Side-chain changes in a minibinder against RusA

The target was the Holliday junction resolvase RusA from Pseudobacteriovorax antillogorgiicola.

Target sequence: MPDISFTVPVEPTPKNSTKWGRGRAYTPAKVRNAAQAIRDYIKENYRGAPLDGPLGLDVVYYRRRPASKRKSKVWADTKPDEDNYTKLFKDALEGILWTNDSRISDGRYRKMFTDGPGRIEFRLWQLQE

Starting binder sequence: QLSLDEFMAKAQKEGFERYIEEVAKGEESFEETFKKYLERLIKRAEEYVEKYGNEDDKKLKEFYKELYRKAFEDFLRNNQ

Predicted starting complex, target first:
Amino acid sequence: MPDISFTVPVEPTPKNSTKWGRGRAYTPAKVRNAAQAIRDYIKENYRGAPLDGPLGLDVVYYRRRPASKRKSKVWADTKPDEDNYTKLFKDALEGILWTNDSRISDGRYRKMFTDGPGRIEFRLWQLQE
Amino acid sequence: QLSLDEFMAKAQKEGFERYIEEVAKGEESFEETFKKYLERLIKRAEEYVEKYGNEDDKKLKEFYKELYRKAFEDFLRNNQ
């Protein structure tokens, strides 16, 4: 089965620990907007049902290189943490690409700098038994 | 004045809203409607550089054009 691949033109955005605001658990607008942008892009670019089998997922979060970093620095080794990027990404696409993020059994996640647009590149495939 | 990155993020949001409306009308194929959305984004990047762009923006514009071209290739592959 061929891999499904996407380049999502959305700046990687972390979903940090749940914050409590005046009304209860609170999701900042920045987090909601980023998640919605990812969902919108994928919903219109993927016409299949959410995948339910054991899944492999390979993701690169491309973050614009800060002016303070050398041009040779490729790996983004500062905050935000990779698992916070992945939390937002997995939550955003539940019900669209996968039925539940628990179906992802083989994951690879990288944070990298880019001189181009901030974006998320990923591949998704069914794992074989 | 917005940077090219900020301008394109806004253009993507606005263009996507229009794209959803065009899909709902159903006057063209899903493929053709998506292609036009990406072509409009390329034009927006070109317009920004013509009006405001410096040398760094000219290079960044070429990255945006390649990004959108790749997006269309991915779309075609994923929706065969």

All structures and effects on binding described here are a prediction model's estimates, and none was measured.

By the model's reckoning, the L2M/K13R/F63G mutant was a stronger binder than the starting design. Binder positions 2 and 13 had no steady contact with the target before or after. Phe63, in the binder's third helix, had lain against the target loop of Asp115, Gly116 and Pro117, whereas glycine only grazed Pro117. Elsewhere, binder Tyr19 gained a hydrogen bond to target Glu44, while bonds to target Ser5 and Thr7 were lost. The contacts do not readily explain the gain, and no single change can be credited. This mutant became the baseline, the design on which further changes were made.

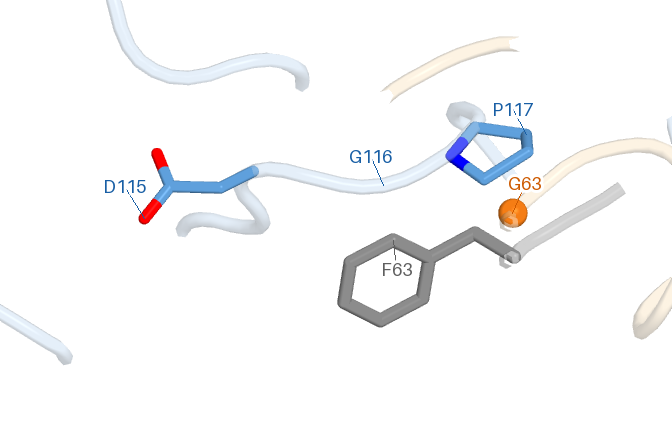
The F63G change beside target Asp115, Gly116 and Pro117, with the old side chain in gray, the new in orange and target residues in blue. Throughout, dashed lines are the polar contacts of just the one model drawn; the text follows the consensus of the predictions, so the two can differ.

Taken alone, F30K was predicted to tighten binding. Phe30, in the binder's second helix, had rested on target Arg47. Lysine formed a salt bridge with target Glu44, although it also brought a positive charge near Arg47. Pairing with the carboxylate presumably outweighed both that repulsion and the loss of binder Lys70's contacts with target Thr7. Lys30 was carried into the baseline.

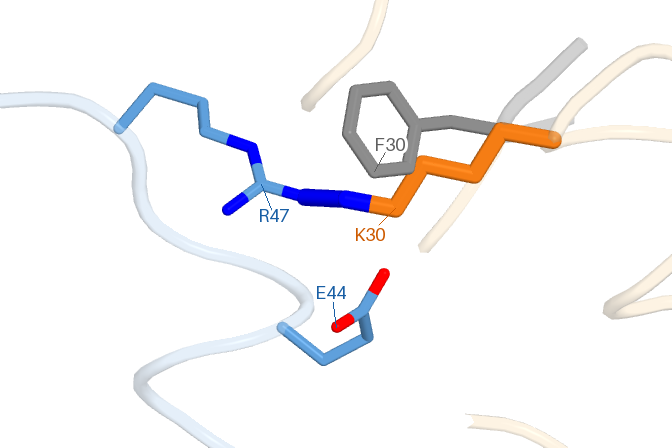
The F30K change with target Glu44 and Arg47.

The computed outcome of T33A was no real change in binding. Neither threonine nor alanine at this second-helix position touched the target steadily, which probably explains the indifference. The baseline kept Thr33.

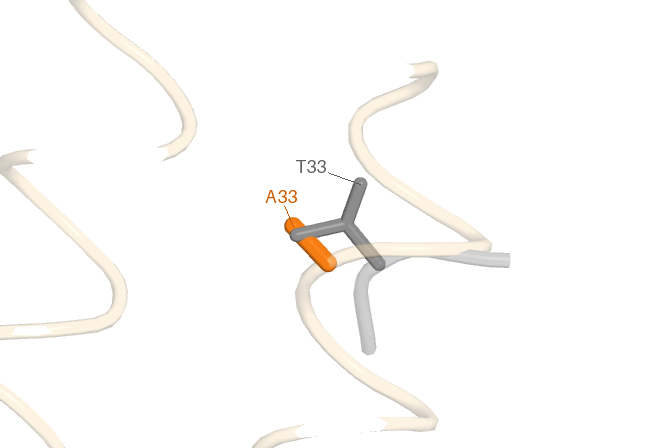
The T33A change, with no target residue near enough to be drawn.

The model judged Q12L/K30M/D74K a far weaker binder than the baseline and could not place it reliably on the target. In the baseline, binder Gln12 had hydrogen-bonded to the backbone of target Pro9, and Lys30 had paired with Glu44. Binder Asp74 had lain against target Phe6 while bonding to Tyr41 and the Thr7 backbone. The mutant swapped two polar side chains for hydrophobic ones and reversed the charge of the third. Any of these might have been damaging, and none was kept.

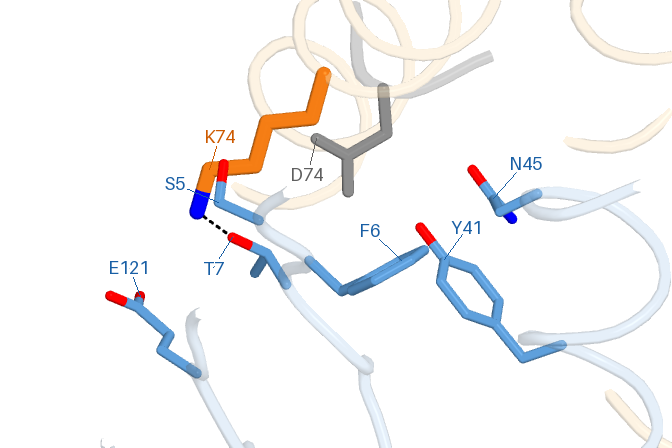
The D74K change among target Ser5, Phe6, Thr7, Tyr41, Asn45 and Glu121.

Taken together, Y19F/E31K/D56E/N79Y was expected to bind far more tightly than the baseline. Asn79, at the end of the binder's third helix, had only brushed target Glu44, Asn45 and Arg47. Tyrosine packed against Asn45 and Arg47, and its backbone hydrogen-bonded to Arg47. An aromatic ring offers a broad face to such flat amide and guanidinium groups. Binder Phe19 still leaned on Glu44 without the former hydroxyl bond, Glu56 just reached target Arg64, and position 31 stayed out of contact.

Beyond the changed sites, binder Phe16 and Phe34 both settled against target Tyr41, and Lys30 no longer lay close to Arg47. Tyr79 was a plausible contributor, but this mutant could not apportion the credit. All four changes entered the baseline.

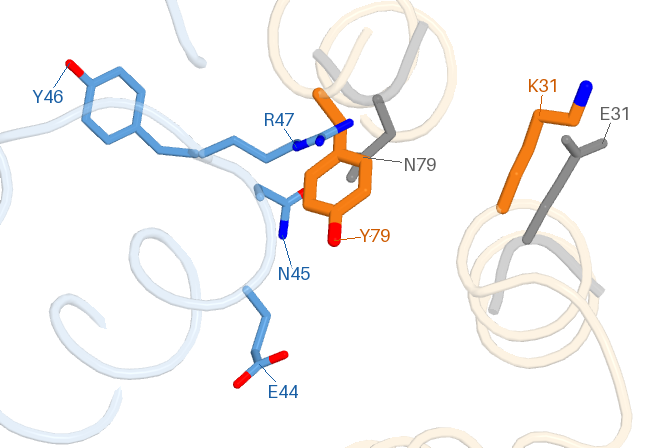
The N79Y and E31K changes, shown with target Glu44, Asn45, Tyr46 and Arg47.

The predicted outcome of D5W was binding about equal to the baseline's. Asp5, in the binder's first helix, had packed against target Arg64 and formed a salt bridge with it. Tryptophan kept the packing and hydrogen-bonded to the backbone of target Gly116, while binder Leu60 lost touch with Arg64. The gains and losses apparently balanced, suggesting that the salt bridge was replaceable. Asp5 was retained.

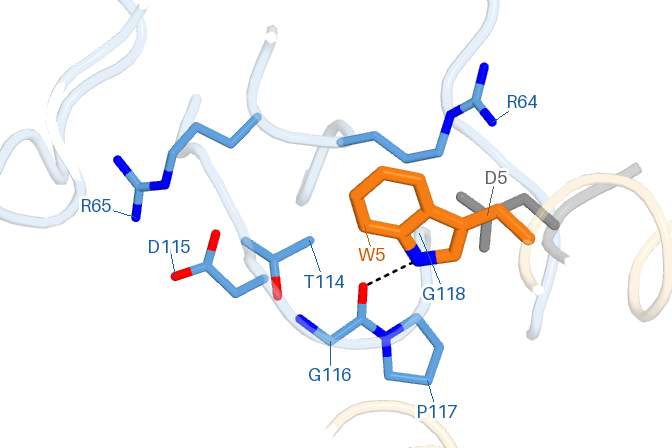
The D5W change near target Arg64, Arg65 and the stretch from Thr114 to Gly118.

By the model's estimate, Q12M/F34M/D74E was a much weaker binder than the baseline. Binder Met12 packed against target Pro9, Val10 and Tyr41 but could not make glutamine's hydrogen bond to the Pro9 backbone. Met34 gave up the ring contact with Tyr41 and scarcely reached Glu44 and Asn45. Glu74 preserved aspartate's contacts and added a bond to the side chain of target Thr7, and binder Lys70 found a salt bridge with target Glu121. Binder Phe16, however, also left Tyr41. The new contacts may have been poor compensation for the lost aromatic packing, and the mutant was set aside.

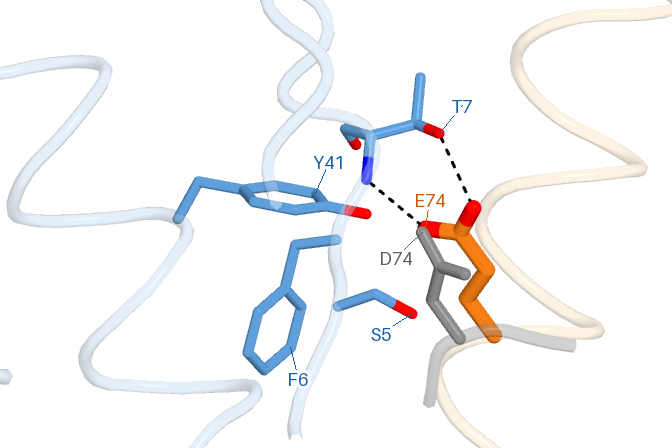
The D74E change with target Ser5, Phe6, Thr7 and Tyr41.

On its own, Y79D was predicted to bind far less tightly than the baseline. Aspartate made a salt bridge with target Arg47 but surrendered tyrosine's packing on Asn45 and Arg47, along with the backbone hydrogen bond. Binder Phe16 and Phe34 both came away from Tyr41, and binder Asn78 lost its bond to the backbone of target Ser5. This single change showed that Tyr79 mattered in the model, and suggested that a ring served Arg47 better than an opposite charge did. Tyr79 stayed.

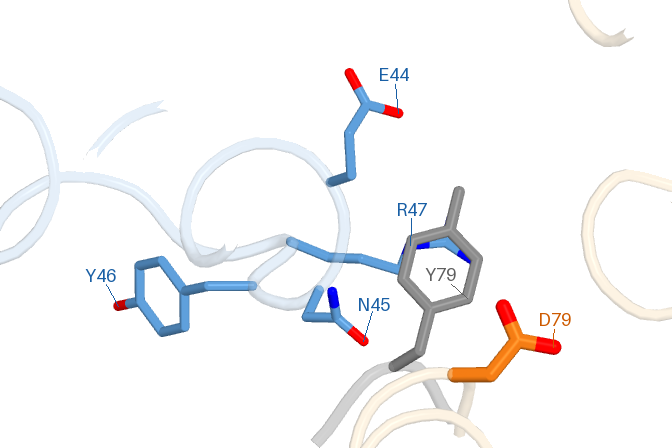
The Y79D change with target Glu44, Asn45, Tyr46 and Arg47.

The modelled outcome of F19L/E56L/Y64F/D74E was a large loss of binding, with no dependable bound arrangement. In the baseline, binder Phe19 had lain on target Glu44, Glu56 had grazed Arg64, Tyr64 had covered Pro117, and Asp74 had engaged Phe6 and Thr7. Three of the changes were chemically modest, but the set touched widely separated parts of the interface at once. The cause could not be traced, and the baseline stood.

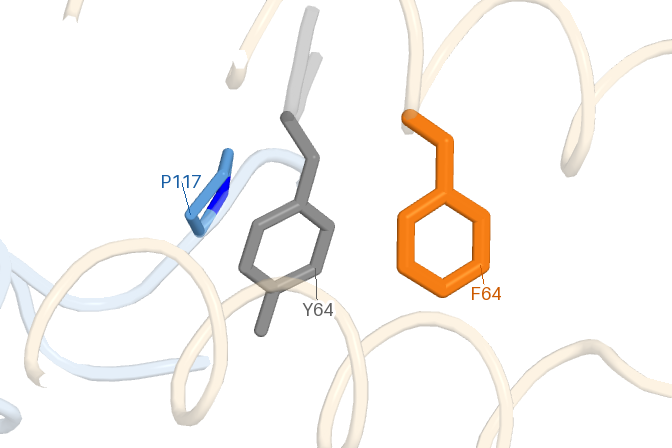
The Y64F change beside target Pro117, with the mutant laid onto the earlier design's pose.

In the model, F19L/I20T/K70R/F75Q bound far more weakly than the baseline. Binder Leu19 still met target Glu44, but Thr20 lost the contact that isoleucine had made there, and Gln75 hardly reached Asn45, which phenylalanine had covered. Arg70, replacing a lysine with no steady contact, paired with target Glu121 but also approached the like-charged Arg119. Binder Lys30 lost the packing and backbone hydrogen bond that it made with Glu44 in the baseline, and Phe16 left Tyr41. Thinner hydrophobic cover over the target helix was a likely cause, though not an isolated one. The changes were dropped.

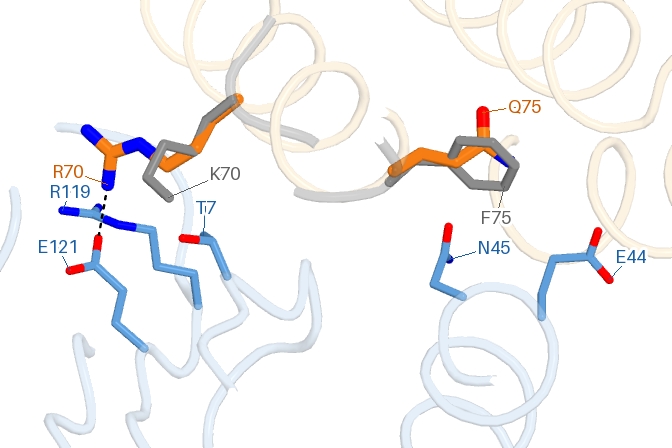
The K70R and F75Q changes with target Thr7, Glu44, Asn45, Arg119 and Glu121.

Taken as a set, F34H/L60P/R77S was expected to bind much less tightly than the baseline, and its position on the target was uncertain. Binder Phe34 had packed against target Tyr41, Leu60 against Arg64, Gly116 and Pro117, and Arg77 had hydrogen-bonded to Ser5. Histidine is more polar than phenylalanine, serine lacks arginine's reach, and proline may have disrupted the third helix. Their effects could not be separated, and none was adopted.

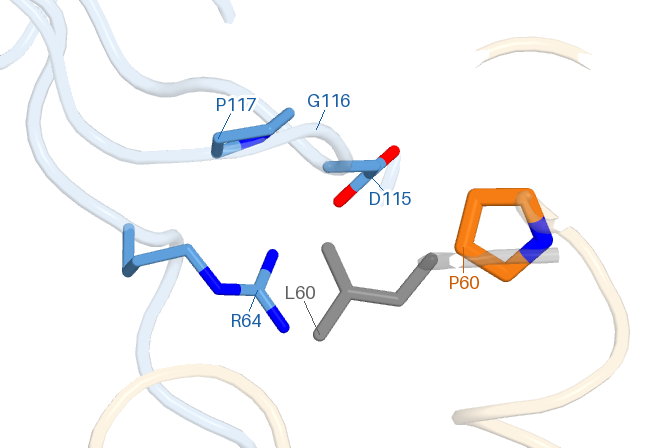
The L60P change near target Arg64, Asp115, Gly116 and Pro117, with the mutant laid onto the earlier design's pose.

The predicted result of K30R was a large loss of binding. Arginine preserved the salt bridge to target Glu44, but lacked lysine's packing and hydrogen bond to that residue's backbone, and it lay close to target Arg47. Binder Phe16 and Phe34 both lost Tyr41. Positive charge alone was thus insufficient, and the bulkier guanidinium group probably fitted this site less well than lysine's compact amine. Lys30 remained.

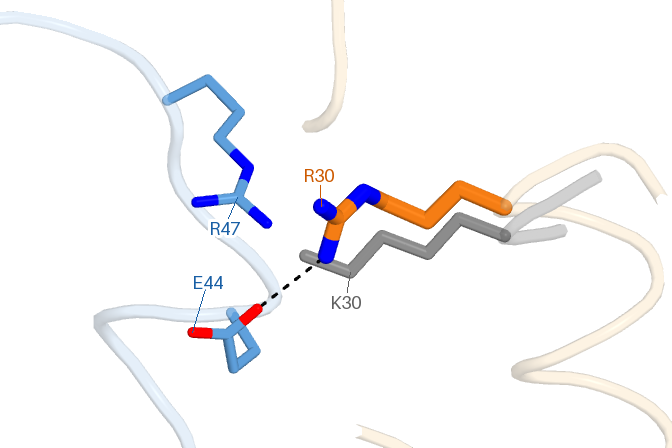
The K30R change with target Glu44 and Arg47.

By the model's reckoning, I20L/F75Y/R77P was a far weaker binder than the baseline. Binder Leu20 made only glancing contact with target Glu44, while Tyr75 lay against both Glu44 and Asn45. Pro77 abandoned arginine's hydrogen bonds to Ser5 on the target's strand, and may have distorted the helix just ahead of Tyr79. Binder Lys30 again lost its close fit to Glu44, and Phe16 its contact with Tyr41. Proline was a natural suspect but was not tested alone. The baseline was unchanged.

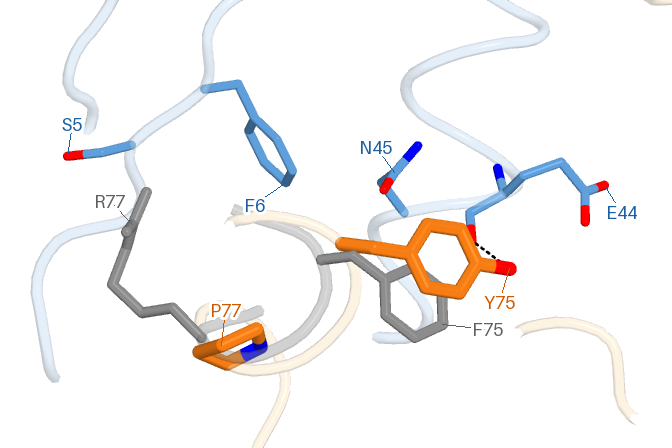
The F75Y and R77P changes with target Ser5, Phe6, Glu44 and Asn45.

In combination, D5N/K30N/K70Y was predicted to bind far less tightly than the baseline, and the model found no convincing placement. The changes removed the charges that paired binder Asp5 with target Arg64 and binder Lys30 with Glu44, while Lys70 had held no steady contact. Since position 5 had tolerated tryptophan and position 30 had been sensitive even to arginine, the short, neutral Asn30 seemed the likelier cause, though this was unproven. The mutant was not kept.

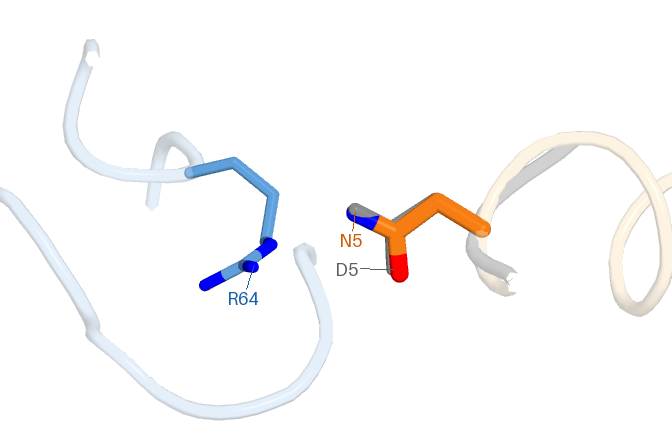
The D5N change beside target Arg64, with the mutant laid onto the earlier design's pose.

The computed outcome of F34L was a loss of binding, plain but smaller than that from K30R. Leucine failed to reach target Tyr41 and only skimmed Asn45. Binder Phe16 also left Tyr41, and a new contact there from binder Ala71 did not make up the difference. Position 34 appeared to need the size and flat face of phenylalanine beyond mere hydrophobicity, and Phe34 was kept.

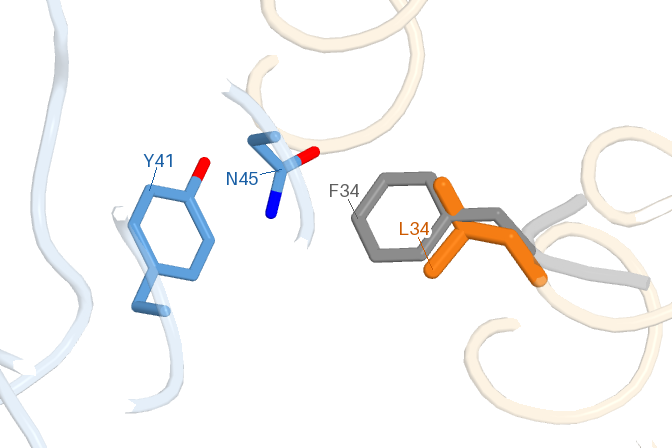
The F34L change with target Tyr41 and Asn45.

The model rated F16Y a weaker binder than the baseline. Phe16, in the binder's first helix, had lain across target Asp40, Tyr41 and Glu44. Tyrosine stayed against both acidic residues and gained a hydrogen bond to Glu44, but lost Tyr41, as did binder Phe34. Satisfying the hydroxyl may have drawn the ring away from more valuable packing. The baseline kept Phe16.

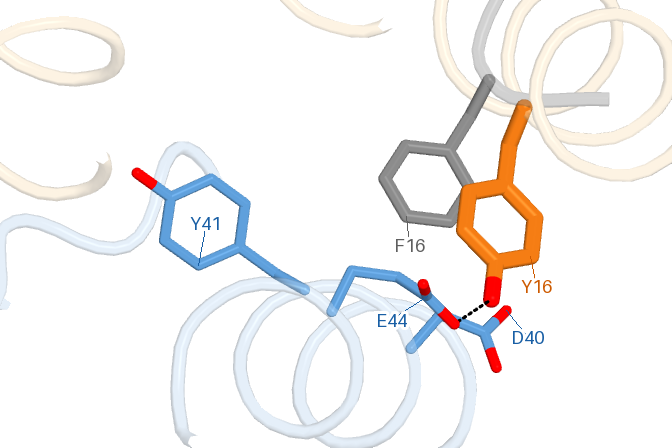
The F16Y change with target Asp40, Tyr41 and Glu44.

The best design overall was therefore the baseline set by the fifth mutant, carrying L2M/K13R/Y19F/F30K/E31K/D56E/F63G/N79Y. It was predicted to bind far more strongly than the starting design, through a confidently modelled interface.

Final binder sequence: QMSLDEFMAKAQREGFERFIEEVAKGEESKKETFKKYLERLIKRAEEYVEKYGNEEDKKLKEGYKELYRKAFEDFLRNYQ

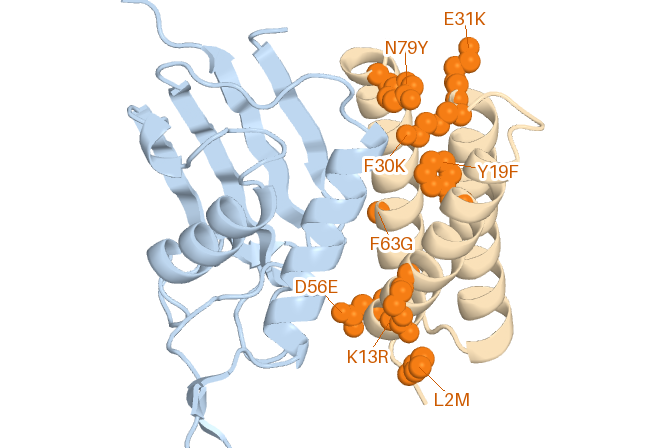
The whole final complex, with the target in pale blue, the binder in pale orange and the side chains that differ from the start as orange spheres.

The predictions favored, above all, a close fit around target Tyr41, Glu44, Asn45 and Arg47. Single changes supported phenylalanine at binder positions 16 and 34 against Tyr41, lysine at 30 against Glu44, and tyrosine at 79 across Asn45 and Arg47. Binder Phe19, Ile20 and Phe75 completed this hydrophobic cover. Along the target's strand and the loop after it, binder Gln12, Asp74, Arg77 and Asn78 supplied hydrogen bonds, while Leu60, Tyr64 and Leu67 covered target Pro117. These supporting positions were never changed alone, so their requirements were less certain. Binder position 5 accepted aspartate or tryptophan beside target Arg64, position 33 accepted alanine, and the ring at 63 was dispensable in the mutant tested.

The predictions disfavored leucine at binder position 34, tyrosine at 16, arginine at 30 and aspartate at 79, and both mutants with a proline in the third helix fared badly. A new salt bridge or hydrogen bond did not pay when it came at the expense of aromatic packing on the target's helix.